The target was a bacterial aminoglycoside 6'-N-acetyltransferase, an enzyme that inactivates aminoglycoside antibiotics by acetylating them. The binding site combined strands, loops and helices, with aromatic and acidic patches.

Target sequence: MSDTPATSPGQPAMKLRPATPADLDLLRHWDEQPHVIAADPNDDWGWEMELARNPDWREQLIAELDSRPIGFMQIINPALEDSHYWGDVPENLRAIDIWIGEARDLGRGYGTRMMELALDRCFADPAVTAVLIDPLASNVRAHRFYERIGFRFLERRRFGEDDCFVFRLERAEYSYK

The starting design was a 63-residue minibinder: MARHAFTDEPYTDEEAEELREIRRLNRQIREEHGGRLTARQAFRVLAARVRAAGSDAFRYYIP

This is the structural model for those sequences.
Amino acid sequence: MSDTPATSPGQPAMKLRPATPADLDLLRHWDEQPHVIAADPNDDWGWEMELARNPDWREQLIAELDSRPIGFMQIINPALEDSHYWGDVPENLRAIDIWIGEARDLGRGYGTRMMELALDRCFADPAVTAVLIDPLASNVRAHRFYERIGFRFLERRRFGEDDCFVFRLERAEYSYK
Amino acid sequence: MARHAFTDEPYTDEEAEELREIRRLNRQIREEHGGRLTARQAFRVLAARVRAAGSDAFRYYIP
Repeated sequence: MSDTPATSPGQPAMKLRPATPADLDLLRHWDEQPHVIAADPNDDWGWEMELARNPDWREQLIAELDSRPIGFMQIINPALEDSHYWGDVPENLRAIDIWIGEARDLGRGYGTRMMELALDRCFADPAVTAVLIDPLASNVRAHRFYERIGFRFLERRRFGEDDCFVFRLERAEYSYK
Repeated sequence: MARHAFTDEPYTDEEAEELREIRRLNRQIREEHGGRLTARQAFRVLAARVRAAGSDAFRYYIP
């Protein structure tokens, strides 16, 4: 049993907060990291323009560990997303993108904590019944991670130049945790 | 977007060494080009060299 009740400074160890234009240089810096480039060689996230927008179908979030930014998550409603990336899909879905910005923060359990926070946010809306993710087909470590936390492989699918594996997590399977 | 750049599993020694070596080589490539290349451009130069050599070096990051 733990007996260290007052050692924390009163803030949560990890939290998700909205990304803002003040994060521009940080997100550009993370875009330059080799592990980020390898996982997403073709996309331009358009940070200067996009961080100034707040469409209702999207959350762009910075993950912080004791106020230190460590990663980013985007949660969208793919039925409403402007570019129709996912095509014509029902409104009961969310889709997630996720990265850890610095290589030194990889392999430390932070991705699991980030995904748990994001999934809790997605499923807090009772209309949401499933979550989608689309790592590159070549991204074997992401595949293993998603399978370990309960996502199921659905299909291989090409999105523009990206050859991806699509995975899905049902609310019912997440709620058993 | 297809960005899923993370893992929680400890890297194998090989995976970790590949990432460190890629960083080192990207710095060298940028220096060779007078600092004019972006990090993405330097990564593409490295990947092109590896593929032209018929090498499976850096297989975790340059498939």

Every structure and binding outcome described here came from computational prediction rather than measurement.

The binder's N-terminal loop ran along the target's strand at I98 and W99, with binder F6 against target I98, I100, F145 and Y146. The binder's first and second helices met the target's surface from E32 to A38. Each variant added one mutation to the running best, initially the starting design, and was compared with it.

## Variant 1: F43Y

F43, in the binder's second helix, rested against target P34, I37 and A38. F43Y was predicted to be advantageous and became the running best. Tyrosine kept I37 and A38 but lost P34, while binder R44 gained a hydrogen bond to target N42. The added hydroxyl had no evident partner, so the gain may have come from a repositioning of the helix.

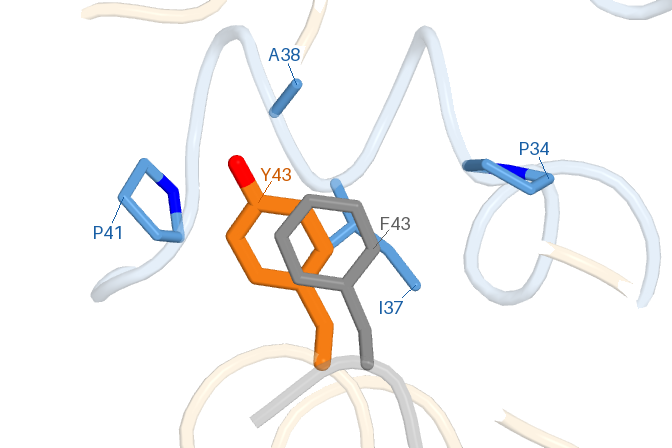
F43Y near target P34, I37, A38 and P41, with the old side chain gray, the new one orange and target residues blue. Here and below, any dashes link polar atoms that lie close in one sampled model; some don't hold up in repeat predictions, and the text doesn't count them.

## Variant 2: Y61F

Y61, in the binder's C-terminal loop, touched target H35 and A38 and hydrogen-bonded to R141. Predicted binding was stronger with Y61F, which joined F43Y in the running best. Phenylalanine kept only A38, but binder E9 and Y11 gained contacts with target R141, and E9 formed a salt bridge with target R148. Removing the hydroxyl may have freed R141 to engage the N-terminal loop.

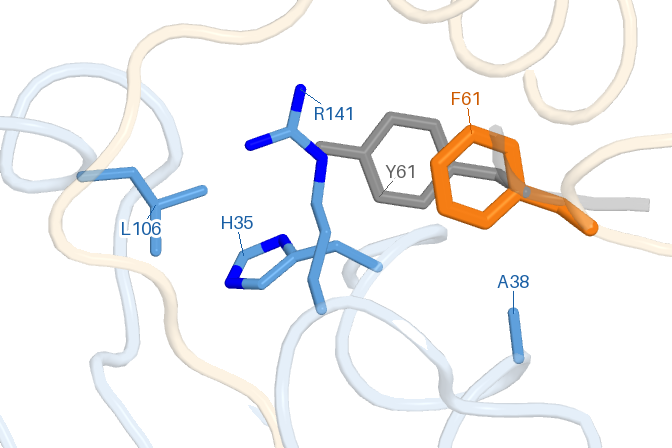
Y61F with target H35, A38, L106 and R141.

## Variant 3: R3I

Binder R3 formed salt bridges with target D31 and D40, lay against V36, W45 and W99, and hydrogen-bonded through its backbone to D97 and I98. R3I was predicted to be tolerated, with no clear change, and was not kept. Isoleucine retained the tryptophan contacts and the backbone bond to I98. Although binder M1 lost contacts, binder R40 took over both salt bridges, which probably offset the missing charge.

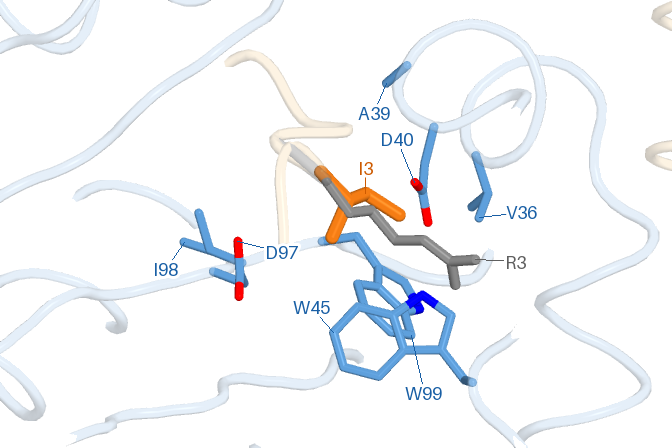
R3I among target D40, W45, D97, I98 and W99.

## Variant 4: R40L

R40, in the binder's second helix, touched target I37 and P41 and hydrogen-bonded to the backbone of D40. R40L was a poorer predicted binder and was set aside. Leucine reached only P41, and binder M1, E9 and Y43 also lost contacts. This acidic stretch of the target probably suited a long, positive hydrogen-bond donor better than a short hydrocarbon.

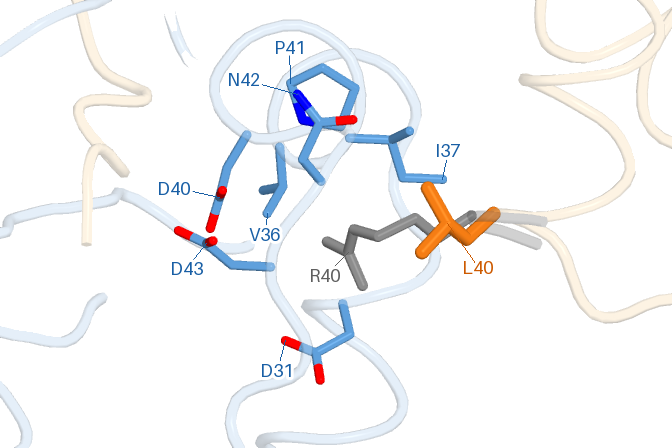
R40L beside target I37, D40 and P41.

## Variant 5: R44Y

One helical turn along, binder R44 hydrogen-bonded to target N42 and formed a salt bridge with E161. The model made R44Y far less likely to bind, so arginine stayed. Tyrosine bonded to the backbone of target P41 instead, and binder R30 lost its salt bridge to target E32. Exchanging a flexible cation for a neutral ring plausibly weakened the attraction to this acidic surface.

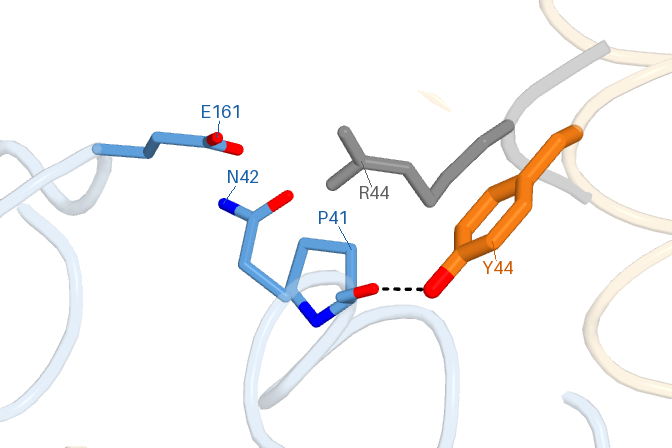
R44Y near target P41, N42 and E161.

## Variant 6: F61W

Binder F61 sat against target A38. F61W was predicted to be severely damaging and was dropped. Tryptophan contacted H35 in place of A38, and binder Y43 lost its contact with target P41. Since phenylalanine had also outperformed tyrosine, the position appeared to favor a compact ring without polar groups.

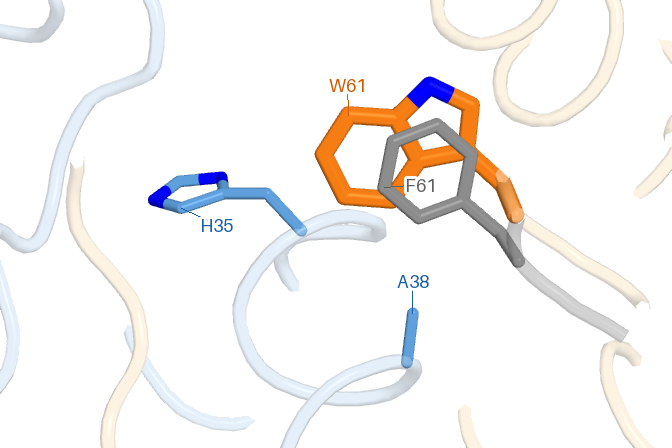
F61W next to target H35 and A38.

## Variant 7: Y11F

Y11, in the loop preceding the binder's first helix, lay against target L106 and R141. Predicted binding was essentially unchanged by Y11F, and the running best kept tyrosine. Phenylalanine made the same contacts, suggesting that the ring did the work and the hydroxyl added little.

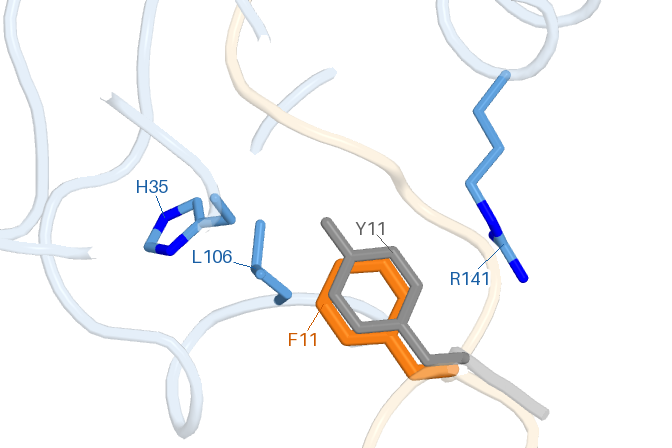
Y11F with target H35, L106 and R141.

## Variant 8: Y11W

Y11W put a larger ring where binder Y11 met target L106 and R141. This variant was expected to be a weaker binder and was not adopted. Tryptophan touched the same residues, so the contacts did not explain the decline, though its bulk may have fitted less comfortably.

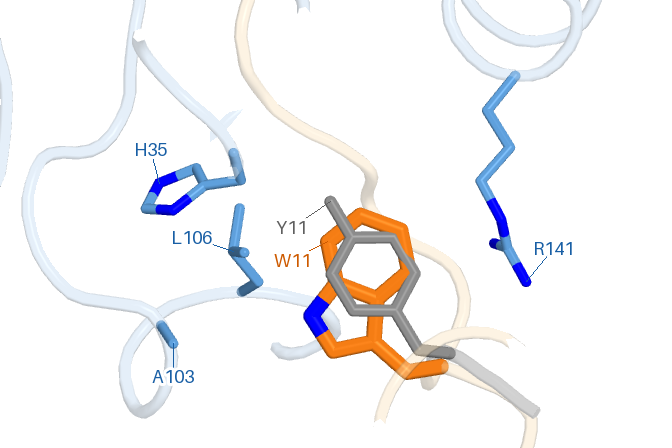
Y11W among target H35, A103, L106 and R141.

## Variant 9: L19G

L19, in the binder's first helix, nestled against target P34 and H35. Predicted binding was much weaker with L19G, which was discarded. Glycine scarcely reached P34, and binder R3, P10 and R23 lost hydrogen bonds, although binder Y11 and F61 picked up target H35. Glycine removed a hydrophobic contact and also tends to destabilize helices, and both effects probably contributed.

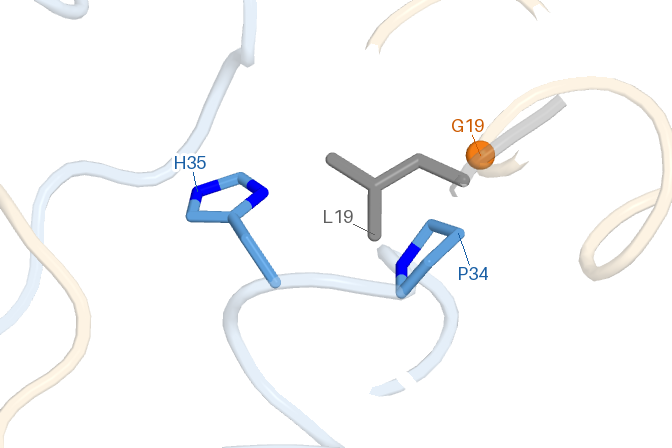
L19G facing target P34 and H35.

## Variant 10: H4D

Binder H4 sat among target I133, P135 and Y146, with hydrogen bonds to D134, Y146 and, through its backbone, N139. H4D was predicted to be damaging, and histidine was retained. Aspartate found no lasting partner, and binder M1 and A2 lost contacts, while binder R40 gained salt bridges to target D31 and D40. A small anion probably could neither fill the ring's space nor sit easily beside target D134.

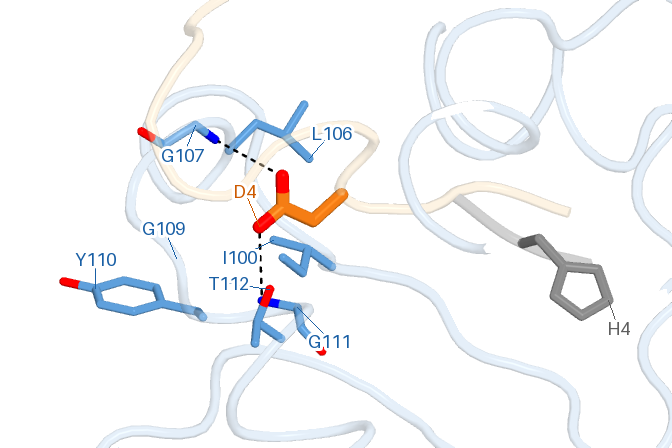
H4D, with the old binder overlaid on the new pose, near target I100, L106, G107 and G109 to T112.

## Variant 11: Y11Q

Y11Q replaced the binder's ring against target L106 and R141 with a flexible amide. It was a far poorer predicted binder and was not kept. Glutamine only grazed A103, L106 and R141. Together with the phenylalanine and tryptophan variants, this suggested a need for a flat aromatic face, preferably a single ring.

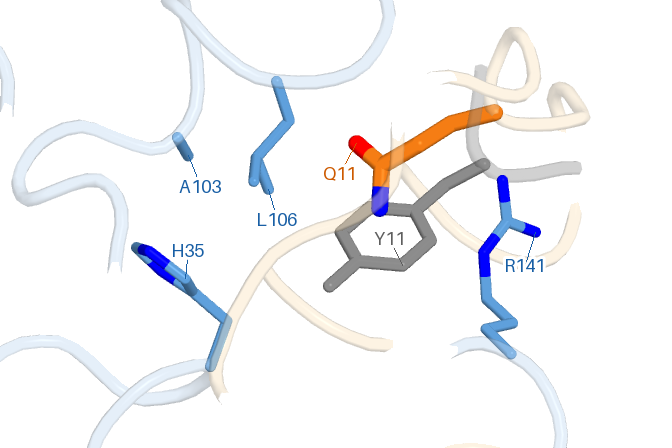
Y11Q near target A103, L106 and R141.

## Variant 12: R23F

R23, in the binder's first helix, hydrogen-bonded to target Q33 and touched P34. By the model, R23F was less likely to bind, leaving the running best unchanged. Phenylalanine kept the P34 contact but had no donor for Q33, and that missing bond was the likely cost.

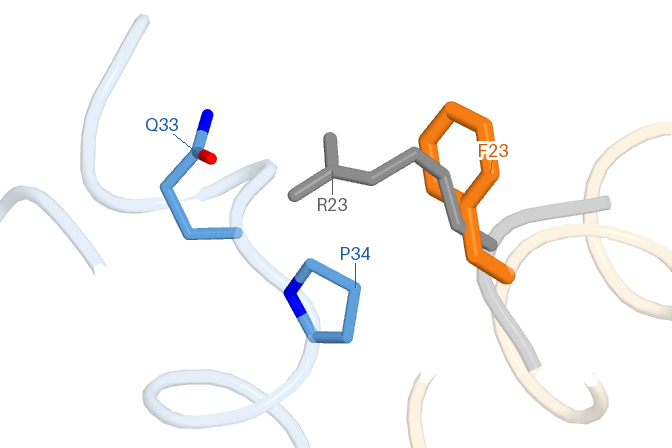
R23F beside target Q33 and P34.

## Variant 13: I22V

I22, in the same binder helix, only brushed target P34. I22V was expected to be a weaker binder and was passed over. Valine brushed P34 too, while binder R30 lost its salt bridge to target E32. The direct contact explained little, but the shorter side chain may have altered how the helix sat.

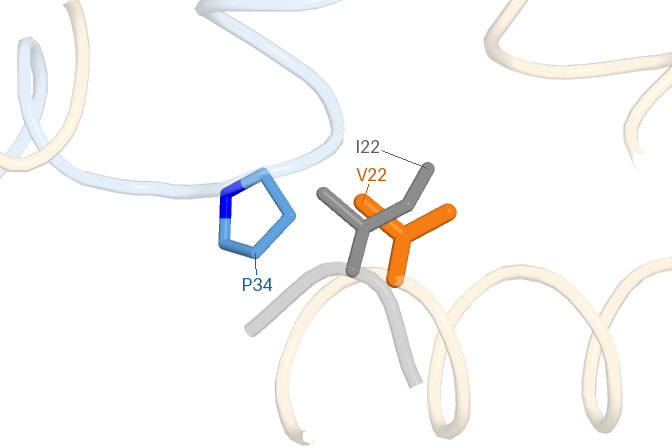
I22V near target P34.

## Variant 14: E15Y

E15, early in the binder's first helix, formed a salt bridge with target R141. Predicted binding was weaker with E15Y, so glutamate stayed. Tyrosine lay against target L106, and binder T7, E9 and P10 lost their hydrogen bonds to R141, although E9 and Y60 gained looser contact with it. The glutamate had probably held R141 where the loop could bond to it.

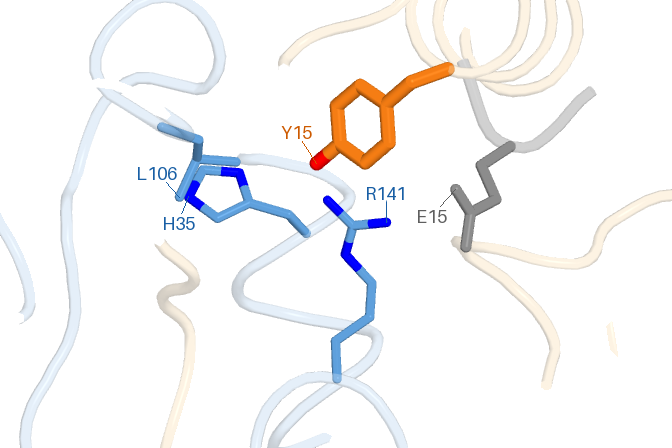
E15Y with target H35, L106 and R141.

## Variant 15: R40Y

R40Y placed an aromatic ring where binder R40 touched target I37 and P41 and bonded to the D40 backbone. It was predicted to be highly damaging and was not carried forward. Tyrosine contacted P41 and N42 and bonded to the P41 backbone. As with leucine, the charge and the I37 and D40 contacts were gone, and the rigid ring may have been harder still to accommodate.

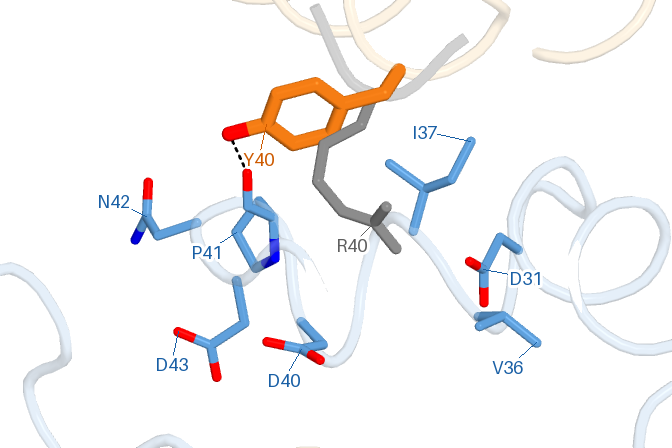
R40Y near target I37, D40, P41 and N42.

## Variant 16: L19M

L19M lengthened the binder side chain that rested on target P34 and H35. The result was a poorer predicted binder, and leucine remained. Methionine made only glancing contact with P34, H35 and A103, while binder F61 picked up H35. It cost less than glycine had, suggesting that hydrophobic bulk helped but leucine's branched shape fitted better.

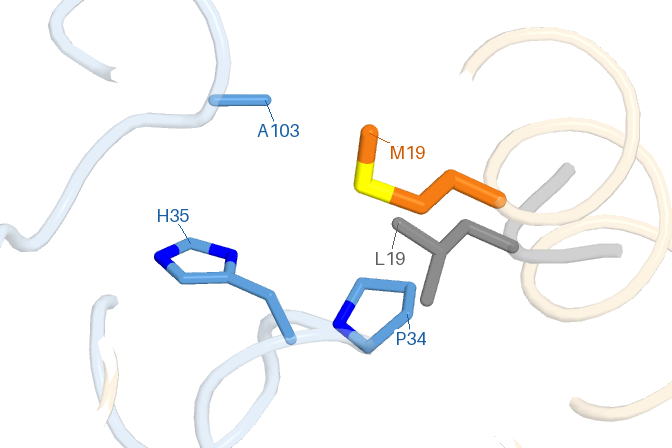
L19M facing target P34, H35 and A103.

## Variant 17: Q41E

Q41, in the binder's second helix, had no persistent contact with the target. Q41E was expected to be a stronger binder and became the running best, keeping F43Y and Y61F. Glutamate made no persistent contact either, so the interface did not explain the gain. It might have steadied the helix by pairing with nearby binder arginines.

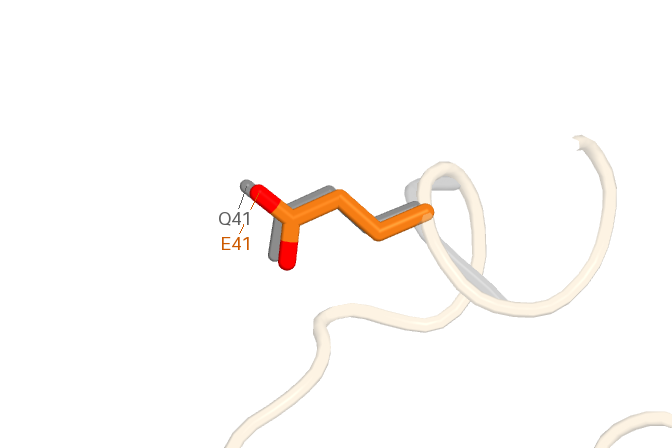
Q41E, with no target residue close enough to be drawn.

## Variant 18: R3H

R3H shortened the binder side chain that paired with target D31 and D40 and lay against V36, W45 and W99. The variant was less likely to bind, by the model, and was not kept. Histidine retained the tryptophan contacts and hydrogen-bonded to D40 and D43, while binder A2 lost its bond to D43. Binder R40 took over the salt bridges, as it had with isoleucine, so lost charge alone was an unlikely explanation. The polar ring may have suited the tryptophans less well than an aliphatic chain.

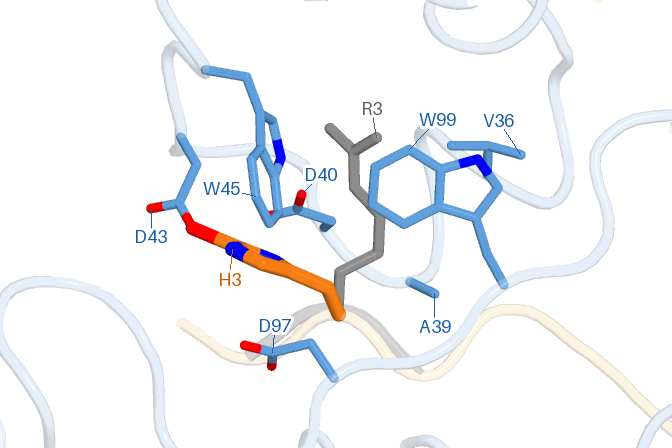
R3H among target D40, D43, W45, D97 and W99.

## The final design

The best design overall carried Q41E, F43Y and Y61F. It was a far better predicted binder than the start, with a confidently modelled interface.

Final sequence: MARHAFTDEPYTDEEAEELREIRRLNRQIREEHGGRLTAREAYRVLAARVRAAGSDAFRYFIP

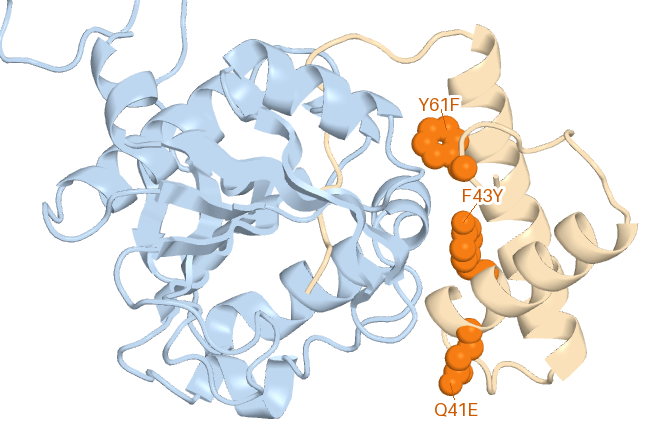
The final complex, with the target pale blue, the binder pale orange and the side chains that differed from the start as orange spheres.

## What this target wanted

The predictions favored an extended N-terminal loop, its backbone bonded to target I98 and I100. Binder position 3 accepted arginine or isoleucine against the target's tryptophans, and position 4 favored histidine over aspartate beside target D134 and Y146. Binder F6 filled a hydrophobic patch and D8 bonded to target G111 and T112, though neither was varied.

Around target R141, the model preferred glutamate at binder position 15, tyrosine or phenylalanine at 11, and phenylalanine at 61. Against target Q33 to A38, it favored binder L19, I22, the hydrogen-bonding R23 and Y43. Arginines at binder positions 40 and 44 suited the acidic surface around target P41, while E41 helped without direct contact.

The predictions argued against tryptophan at 11 or 61, a nonaromatic residue like glutamine at 11, glycine or methionine at 19, and aromatic replacements for the charged residues at 15, 23, 40 and 44. All the predicted gains came from small changes that preserved a side chain's general shape.